Substitutions in an antibody Fv directed at UPF0342 protein Tthe_1268

Target, UPF0342 protein Tthe_1268 from Thermoanaerobacteraceae: MNVYDKAYELKKAIEELPEYKAFKEAFEKVDSNEQNKKMLEDFRKKQLEIQTKELTGEEVTKEDEEKLKKLYEILSLNPELNAYLSAEYSFSRIMDDITKIIMDVVNLK

Starting Fv: VH: QVQLQESGAGLVKPSETLSLTCGVAGGSIDFYLWSWIRQPPGKGLEWIGEINNLGNTNYNPSLKSRVTISVDTSKSQFSLKLSSVTAADTAVYYCARIFNYTGGGYVLLYWGQGTLVTVSS VL: DIQMTQSPSILSASVGDRVTITCRASQSVGLSVAWYQQKPGKAPTLVIYDASKLFSGVPSRFSGTESGTEFTLTISSLQPDDFATYYCQQSFLSRGTFGQGTKLEIK

A model of the two together, with the target as the first chain:
């Protein structure tokens, strides 16, 4: 069996998913707006910072939560950003599972 | 510190719908994944499903046909409905916050105290 | 469907003992395993995440190790507060599954 033929079959199966099509459409609408792209990046950075603090036991400050809330409030006013966040969730769940399955081949323990 | 509290009827008749609400205090509901988990008396834990603040859900396949999870961000609440219940659905029901950590795993970091729901005639 | 099988189901031990609880996954789950402690009438609390990482505030007598699909929770010197039921959980695929639990009892 040719592993590269199987990889292309997987790519095609992903591209046929309703979740992929919805994500691609939503991404294109957001990607055409530099302000929207920057707002998403800022939100994701702060979100990751707070999640890291929760696991390591560092204090999540009131200032941290207020900044995340302000970033989210701006995002939530934009229907295209809300549609993007929803489509991203659905597609990312599938891609995370696929990625973990593939990358498991390098876990040689 | 985020605090979670389950509420709802503790007794449900067979074939009816179990309905619970989780109130979220001390933190925002807007950014995180929220989950329902159950534990039959004297038995282990079973994940029921999850929801984000936008209403996107993912359910345990074994329960998917009977489960609805919903969110009301204005009330800082999320809810569970489980239809067509039987005695096998008697359990302590917990709400929790899902936390994704580096490496692609999940943990359930903050849990409610749990509420017993008994399915009986 | 990934199954997590814990052993033993019940473990009797004395204060000061070294105890070990084992969880075996039905297939590879990488390091995506957590351990929870649950006392009667209470919700579970996180002890170990990512197979071996100690959650903040958990005593250092708790540790986790892995070998292939076998995951182990160890308590190096059992204290009275440690008598509880312990659950492993895999979260490698998005729907996490739990082991059936190990009840750690006095004596």
């Amino acid at each position: 069996m040719n592993v590269y033929d199987k990889a292309y079959e997987l790519k095609k199966a992903i591209e046929e998913l309703p979740e992929y099509k919805a994500f691609k459409e939503a991404f294109e609408k957001v990607d055409s707006n530099e302000q929207n792209k920057k707002m998403l990046e800022d939100f994701r950075k702060k979100q990751l910072e707070i999640q890291t603090k929760e696991l390591t036991g560092e204090e999540v400050t009131k200032e941290d939560e207020e900044k995340l809330k302000k970033l989210y409030e701006i995002l939530s006013l934009n229907p295209e950003l809300n549609a993007y966040l929803s489509a991203e969730y659905s597609f990312s769940r599938i891609m995370d599972d696929i990625t973990k399955i593939i990358m498991d081949v390098v876990n040689l323990k | 510190q985020v605090q979670l509290q389950e509420s709802g009827a503790g007794l449900v008749k067979p074939s009816e719908t179990l309905s619970l609400t989780c109130g979220v205090a001390g933190g925002s509901i807007d950014f995180y994944l929220w989950s329902w988990i159950r534990q039959p008396p004297g038995k282990g834990l079973e994940w029921i499903g999850e929801i984000n603040n936008l209403g996107n859900t993912n359910y345990n396949p074994s329960l998917k046909s009977r489960v609805t999870i919903s969110v009301d961000t204005s009330k800082s609440q999320f809810s569970l409905k489980l239809s067509s219940v039987t005695a096998a659905d008697t359990a302590v029901y917990y709400c929790a916050r899902i936390f994704n950590y580096t490496g692609g795993g999940y943990v359930l970091l903050y849990w409610g105290q749990g509420t017993l729901v008994t399915v009986s005639s | 469907d990934i199954q997590m099988t814990q052993s033993p189901s019940i473990l009797s031990a004395s204060v000061g003992d070294r105890v070990t609880i084992t969880c075996r996954a039905s297939q590879s789950v990488g390091l995506s395993v957590a351990w929870y402690q649950q006392k009667p009438g209470k919700a579970p609390t996180l002890v170990i995440y990512d197979a071996s990482k100690l959650f903040s505030g958990v005593p250092s007598r708790f540790s986790g190790t892995e070998s292939g699909t076998e995951f182990t929770l160890t308590i190096s010197s059992l204290q009275p507060d440690d008598f509880a039921t312990y659950y492993c959980q895999q979260s490698f695929l998005s729907r996490g599954t739990f082991g059936q639990g190990t009840k750690l009892e006095i004596k």

The site was largely helical. CDR-H1 lay against target Phe43, Leu68 and Tyr72, CDR-H2 covered Leu85, Ser86, Tyr89 and Arg93, CDR-H3 met Gln51, Glu54 and Leu55, and CDR-L3 reached Asp97 and Lys100. Binder residues carry a VH or VL label throughout, and unlabelled ones belong to the target. Numbering is sequential along each chain and follows no antibody scheme.

The structures were modelled and nothing was measured, so every effect on binding is a prediction. Each variant was built on and compared with the template, meaning the best design up to that point.

1. Valine in place of VH Phe99, in CDR-H3, was predicted to bind better and became the template. The smaller side chain kept the ring's contacts with Gln51 and Leu55. Nearby, VH Tyr110 gained a hydrogen bond to Glu54 and VL Ser56 a main-chain one to Leu55, while CDR-L3 lost some packing. Removing bulk may have let the neighbouring residues settle closer.

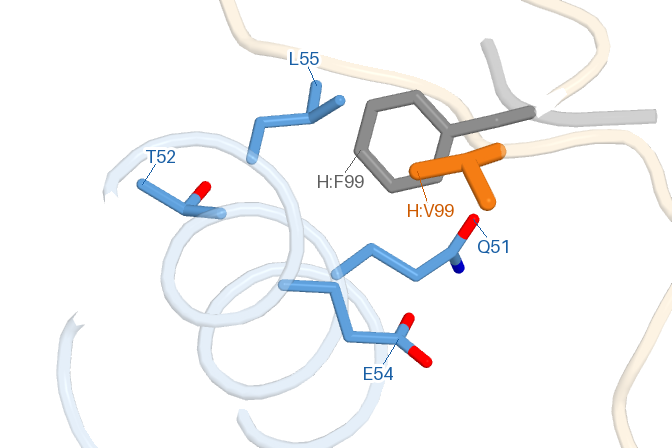
Valine (orange) in place of VH Phe99 (gray), with target Gln51, Glu54 and Leu55 in blue. Dashes in these pictures mark polar contacts in a single prediction; the text goes by what most predictions agree on, which may be fewer bonds.

2. With aspartate in place of VH Asn58, in CDR-H2, predicted binding was greatly improved, and the substitution was carried forward. The asparagine had only grazed Tyr89 and Arg93, whereas the aspartate lay against Arg93 and formed a salt bridge. VL also picked up contacts with Asp96, Thr99 and Lys100. In this template, the gain could have come from the charge pair, the shift in VL, or both.

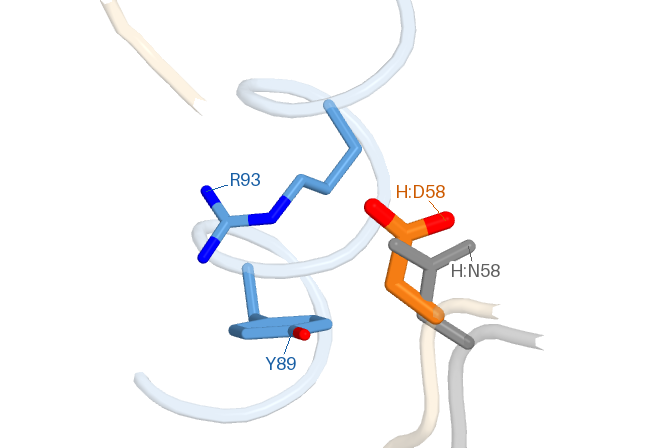
Aspartate in place of VH Asn58, with target Tyr89 and Arg93.

3. Glutamine in place of VH Asn56, in CDR-H2, left predicted binding about the same, so the template stayed. The longer amide still touched Ser86 and Tyr89 and added hydrogen bonds to Ser90 and the Ser86 backbone. The VL Phe92 backbone lost its bond to Lys100, which may have offset them.

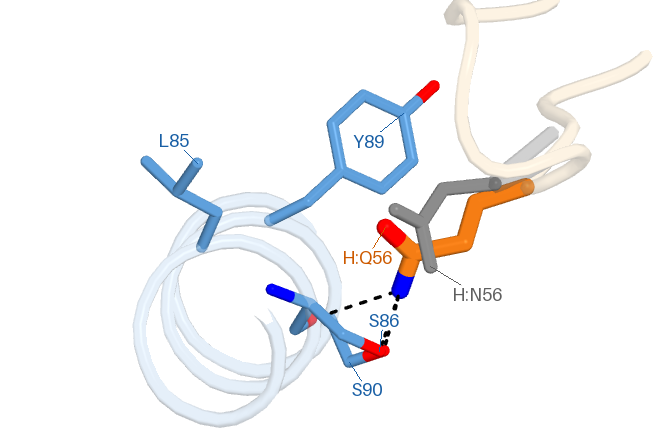
Glutamine in place of VH Asn56, with target Ser86, Tyr89 and Ser90.

4. A variant with phenylalanine in place of VH Asn53 (CDR-H2) and aspartate in place of VL Phe55 (CDR-L2) was predicted to bind far worse and was dropped. The first substitution traded a hydrogen bond to Tyr72 for ring contacts with Phe43 and Tyr72. The second gave up most of the contact with Leu55 and put a charge beside that hydrophobic side chain. VL Gln27 also lost its hold on Lys100 and Asp104. Either substitution could have been responsible.

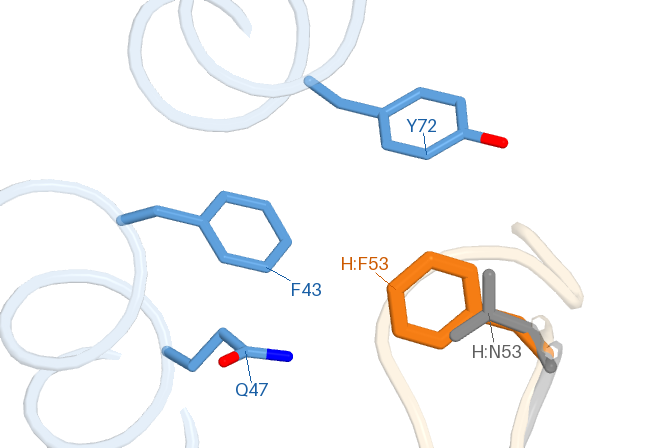
Phenylalanine in place of VH Asn53, with target Phe43, Gln47 and Tyr72.

5. Tryptophan in place of VH Glu50, in CDR-H2, was predicted to be damaging and was not kept. Like the glutamate, the indole hydrogen-bonded to Tyr89, but it could not replace the salt bridge to Arg93. That loss was the likeliest cause, although CDR-L3 also shed contacts with Arg93 and Lys100.

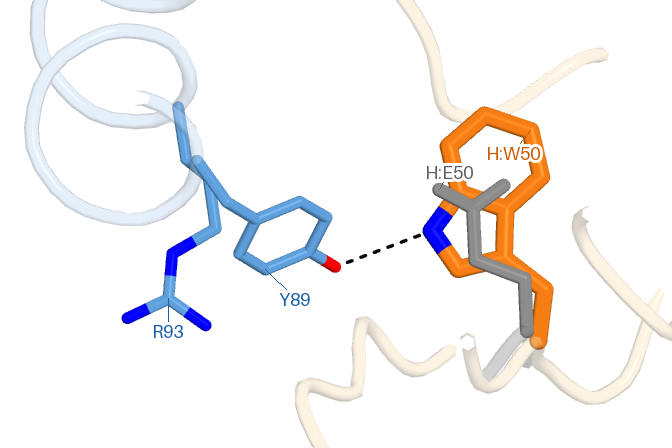
Tryptophan in place of VH Glu50, with target Tyr89 and Arg93.

6. Tyrosine in place of VH Asn100 (CDR-H3), together with glutamine in place of VL Phe92 (CDR-L3), was predicted to be tolerated, with no gain to carry forward. VH position 100 bonded to Gln51 through its own backbone, and that bond survived. The glutamine let go of Lys100, but VL Asp1 formed a salt bridge with that lysine, perhaps compensating even though it also came near the like-charged Asp97.

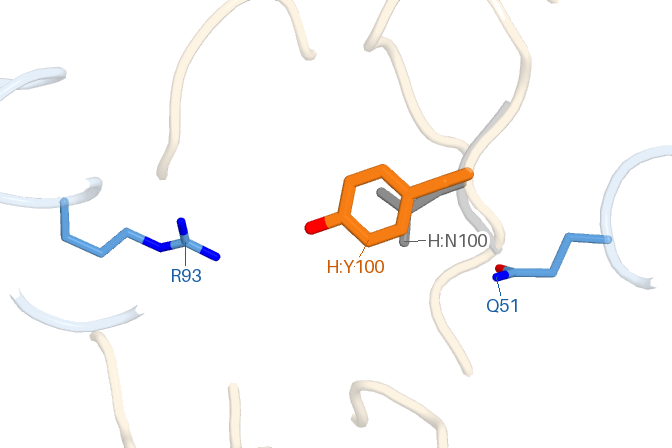
Tyrosine in place of VH Asn100, with target Gln51 and Arg93.

7. For aspartate in place of VL Ser56, in CDR-L2, the predicted effect was neutral, and the serine stayed. A main-chain hydrogen bond with Leu55 gave way to contact with Thr56 and the loop residue Gly57, apparently an even exchange at the end of the helix.

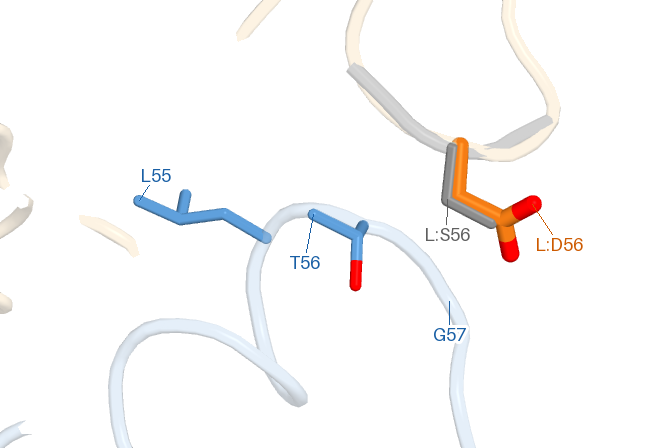
Aspartate in place of VL Ser56, with target Leu55, Thr56 and Gly57.

8. Isoleucine in place of VH Asp58 was predicted to bind much more weakly and was discarded. It rested against Tyr89 and Arg93, but the salt bridge disappeared, as did VL contacts with Thr99, Lys100 and Asp104. A branched hydrocarbon probably made a poor neighbour for the arginine, covering it without offering a polar partner.

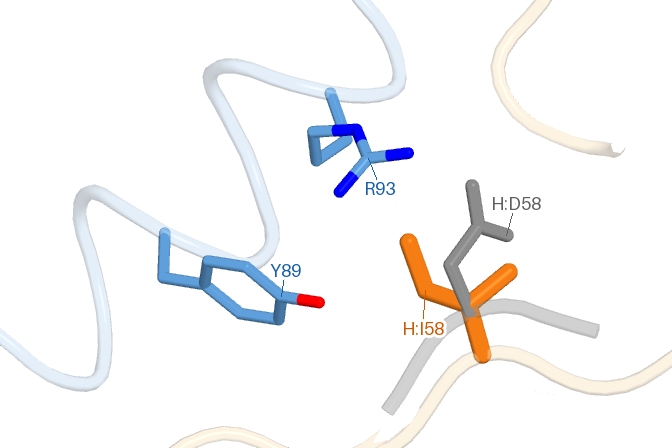
Isoleucine in place of VH Asp58, with target Tyr89 and Arg93.

9. Arginine in place of VH Asn52 (CDR-H2), combined with aspartate in place of VL Ser56, had a strongly negative predicted effect, and neither was kept. The asparagine had hardly reached Tyr89, while the arginine lay along Leu85 and Tyr89 and bonded to the Leu85 backbone. VL lost contacts with Lys100 and Asp104. Since the aspartate alone had been neutral, the arginine was the likelier cause, possibly by crowding the site or adding positive charge near Arg93.

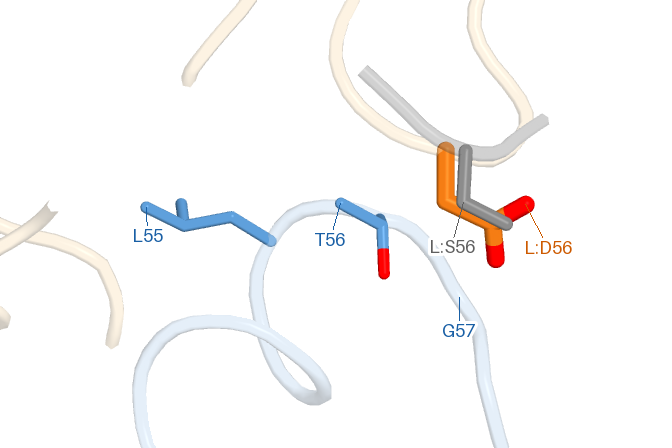
Aspartate in place of VL Ser56 in the paired variant, with target Leu55, Thr56 and Gly57.

10. With tyrosine in place of VH Asn56, predicted binding was sharply reduced, and the template kept its asparagine. The ring still touched Ser86 and Tyr89, but the hydrogen bond to Ser86 was gone. A rigid aromatic group may have been too bulky this close to the helix.

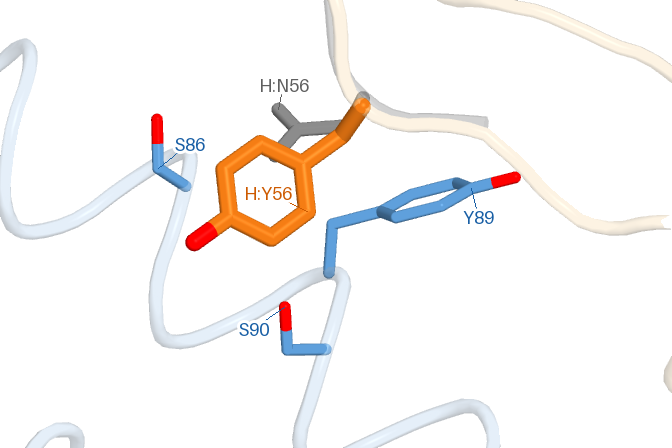
Tyrosine in place of VH Asn56, with target Ser86, Tyr89 and Ser90.

11. Asparagine in place of VH Tyr110, in CDR-H3, left predicted binding essentially unchanged and was not adopted. The tyrosine had leaned on Glu54 and hydrogen-bonded to it. The asparagine made no lasting contact, and VH Leu109 also came away from Glu54, which suggested that these contacts contributed little.

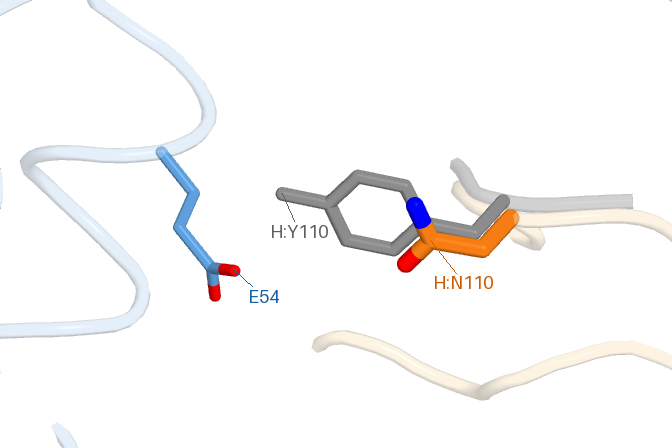
Asparagine in place of VH Tyr110, with target Glu54.

12. Tryptophan in place of VH Asn56 was predicted to be severely damaging and was set aside. It retained a hydrogen bond to Ser86 and touched Ser90 as well as Ser86 and Tyr89. However, VH Phe31 left Phe43 and VL Phe92 lost its bond to Lys100. Read alongside glutamine and tyrosine, this pointed to aromatic bulk as the problem, even with a bond to Ser86 present.

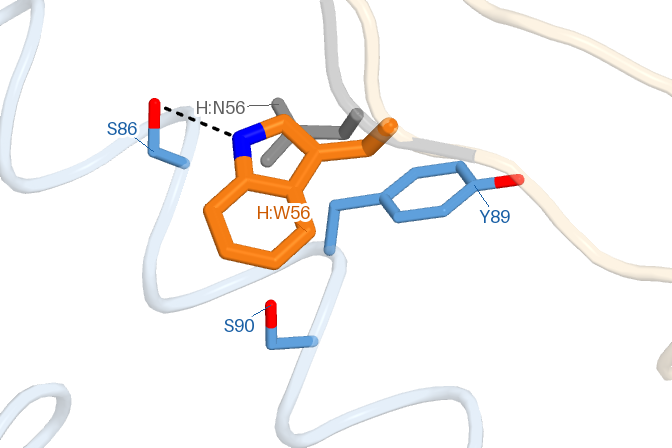
Tryptophan in place of VH Asn56, with target Ser86, Tyr89 and Ser90.

13. A variant with tryptophan in place of VH Tyr32 (CDR-H1) and glutamate in place of VH Thr102 (CDR-H3) was predicted to bind more tightly and became the template. The tyrosine had rested on Gln51, and the larger indole extended to Gln47, Ile50 and Leu68, although VH Phe31 lost contact with Lys69. VH position 102 only brushed Leu48 before and after. Broader packing by the tryptophan was a plausible explanation, but neither substitution was tested alone.

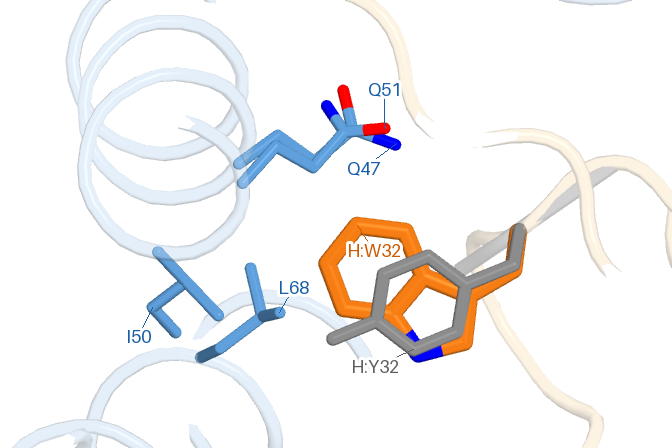
Tryptophan in place of VH Tyr32, with target Gln47, Ile50, Gln51 and Leu68.

14. Tyrosine in place of VH Thr57, in CDR-H2, was predicted to be tolerated without benefit, so the template stood. Both side chains merely skimmed Tyr89, and the added ring found no new partner. VH Asp58 eased off Arg93 while keeping its salt bridge, and VL Ser28 lost a backbone bond to Asn107.

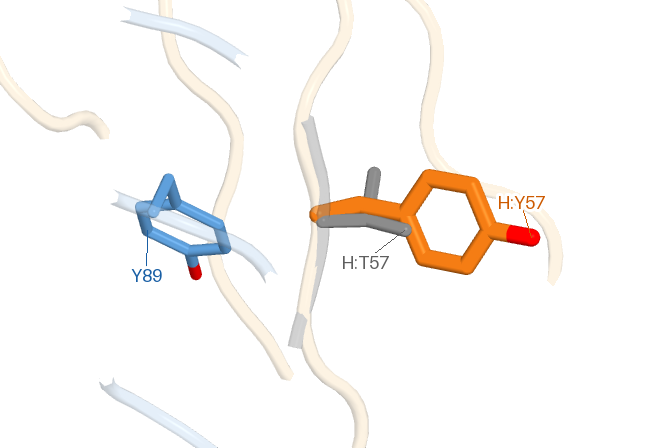
Tyrosine in place of VH Thr57, with target Tyr89.

15. Threonine in place of VH Asn100 was predicted to bind about as well and was not carried forward. It preserved the backbone hydrogen bond to Gln51 and added one from its side chain, while VL Ser28 lost its bond to Asn107. A new hydrogen bond may bring little when it only replaces one with water.

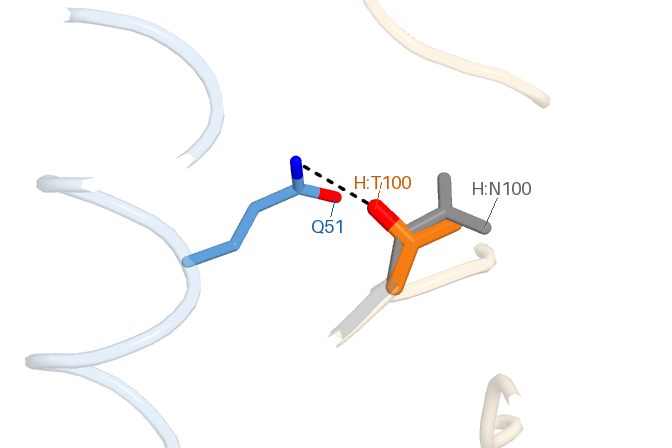
Threonine in place of VH Asn100, with target Gln51.

16. With asparagine in place of VH Asp58, a return to the starting residue, predicted binding was about unchanged, and the template kept the aspartate. The salt bridge was lost, and VL Arg95 drew near the like-charged Lys100. This time, though, the asparagine stayed against Arg93, which it had only grazed before variant 2. The charge may have mattered less in this template, but the contacts did not fully explain the difference.

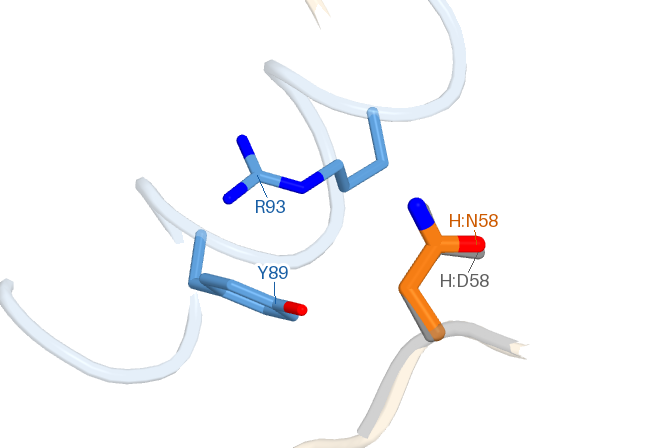
Asparagine in place of VH Asp58, with target Tyr89 and Arg93.

The best design overall was variant 13, carrying VH Trp32, VH Asp58, VH Val99 and VH Glu102. It was predicted to bind far better than the starting Fv, and its interface was modelled with confidence.

Final Fv: VH: QVQLQESGAGLVKPSETLSLTCGVAGGSIDFWLWSWIRQPPGKGLEWIGEINNLGNTDYNPSLKSRVTISVDTSKSQFSLKLSSVTAADTAVYYCARIVNYEGGGYVLLYWGQGTLVTVSS VL: DIQMTQSPSILSASVGDRVTITCRASQSVGLSVAWYQQKPGKAPTLVIYDASKLFSGVPSRFSGTESGTEFTLTISSLQPDDFATYYCQQSFLSRGTFGQGTKLEIK

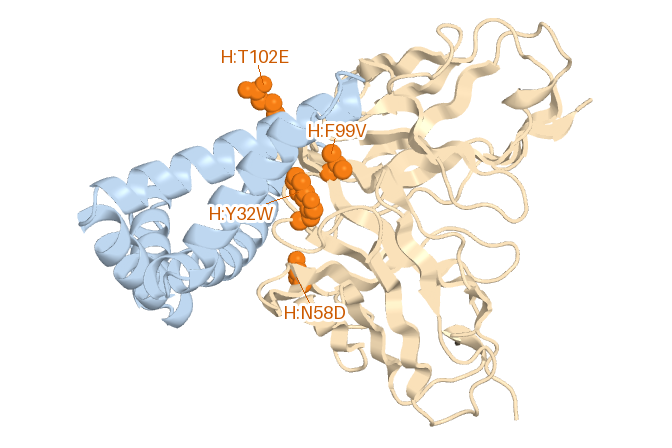
The whole final complex, with the target pale blue, the Fv pale orange and the side chains that differ from the start as orange spheres.

For this target, the predictions favored polar CDR-H2 side chains of modest size along the helix bearing Ser86, Tyr89 and Arg93. That meant glutamate at VH 50, an amide at VH 56 and aspartate at VH 58, although asparagine served about as well there in the final design. They argued against tryptophan at VH 50, aromatic rings at VH 56, isoleucine at VH 58 and probably arginine at VH 52, even where these added contacts.

Around Phe43, Ile50, Leu68 and Tyr72, the favored model used the aromatic side chains of VH Phe31 and VH Trp32, the latter assessed only alongside VH Glu102. Against Gln51 and Leu55, compact valine at VH 99 was preferred to phenylalanine. VH Asn53 and VL Phe55 looked safest left alone, since replacing them together was predicted to be very costly. VH 57, VH 100, VH 110, VL 56 and VL 92 accepted the substitutions tried with little predicted effect, making them the most promising places to allow variation.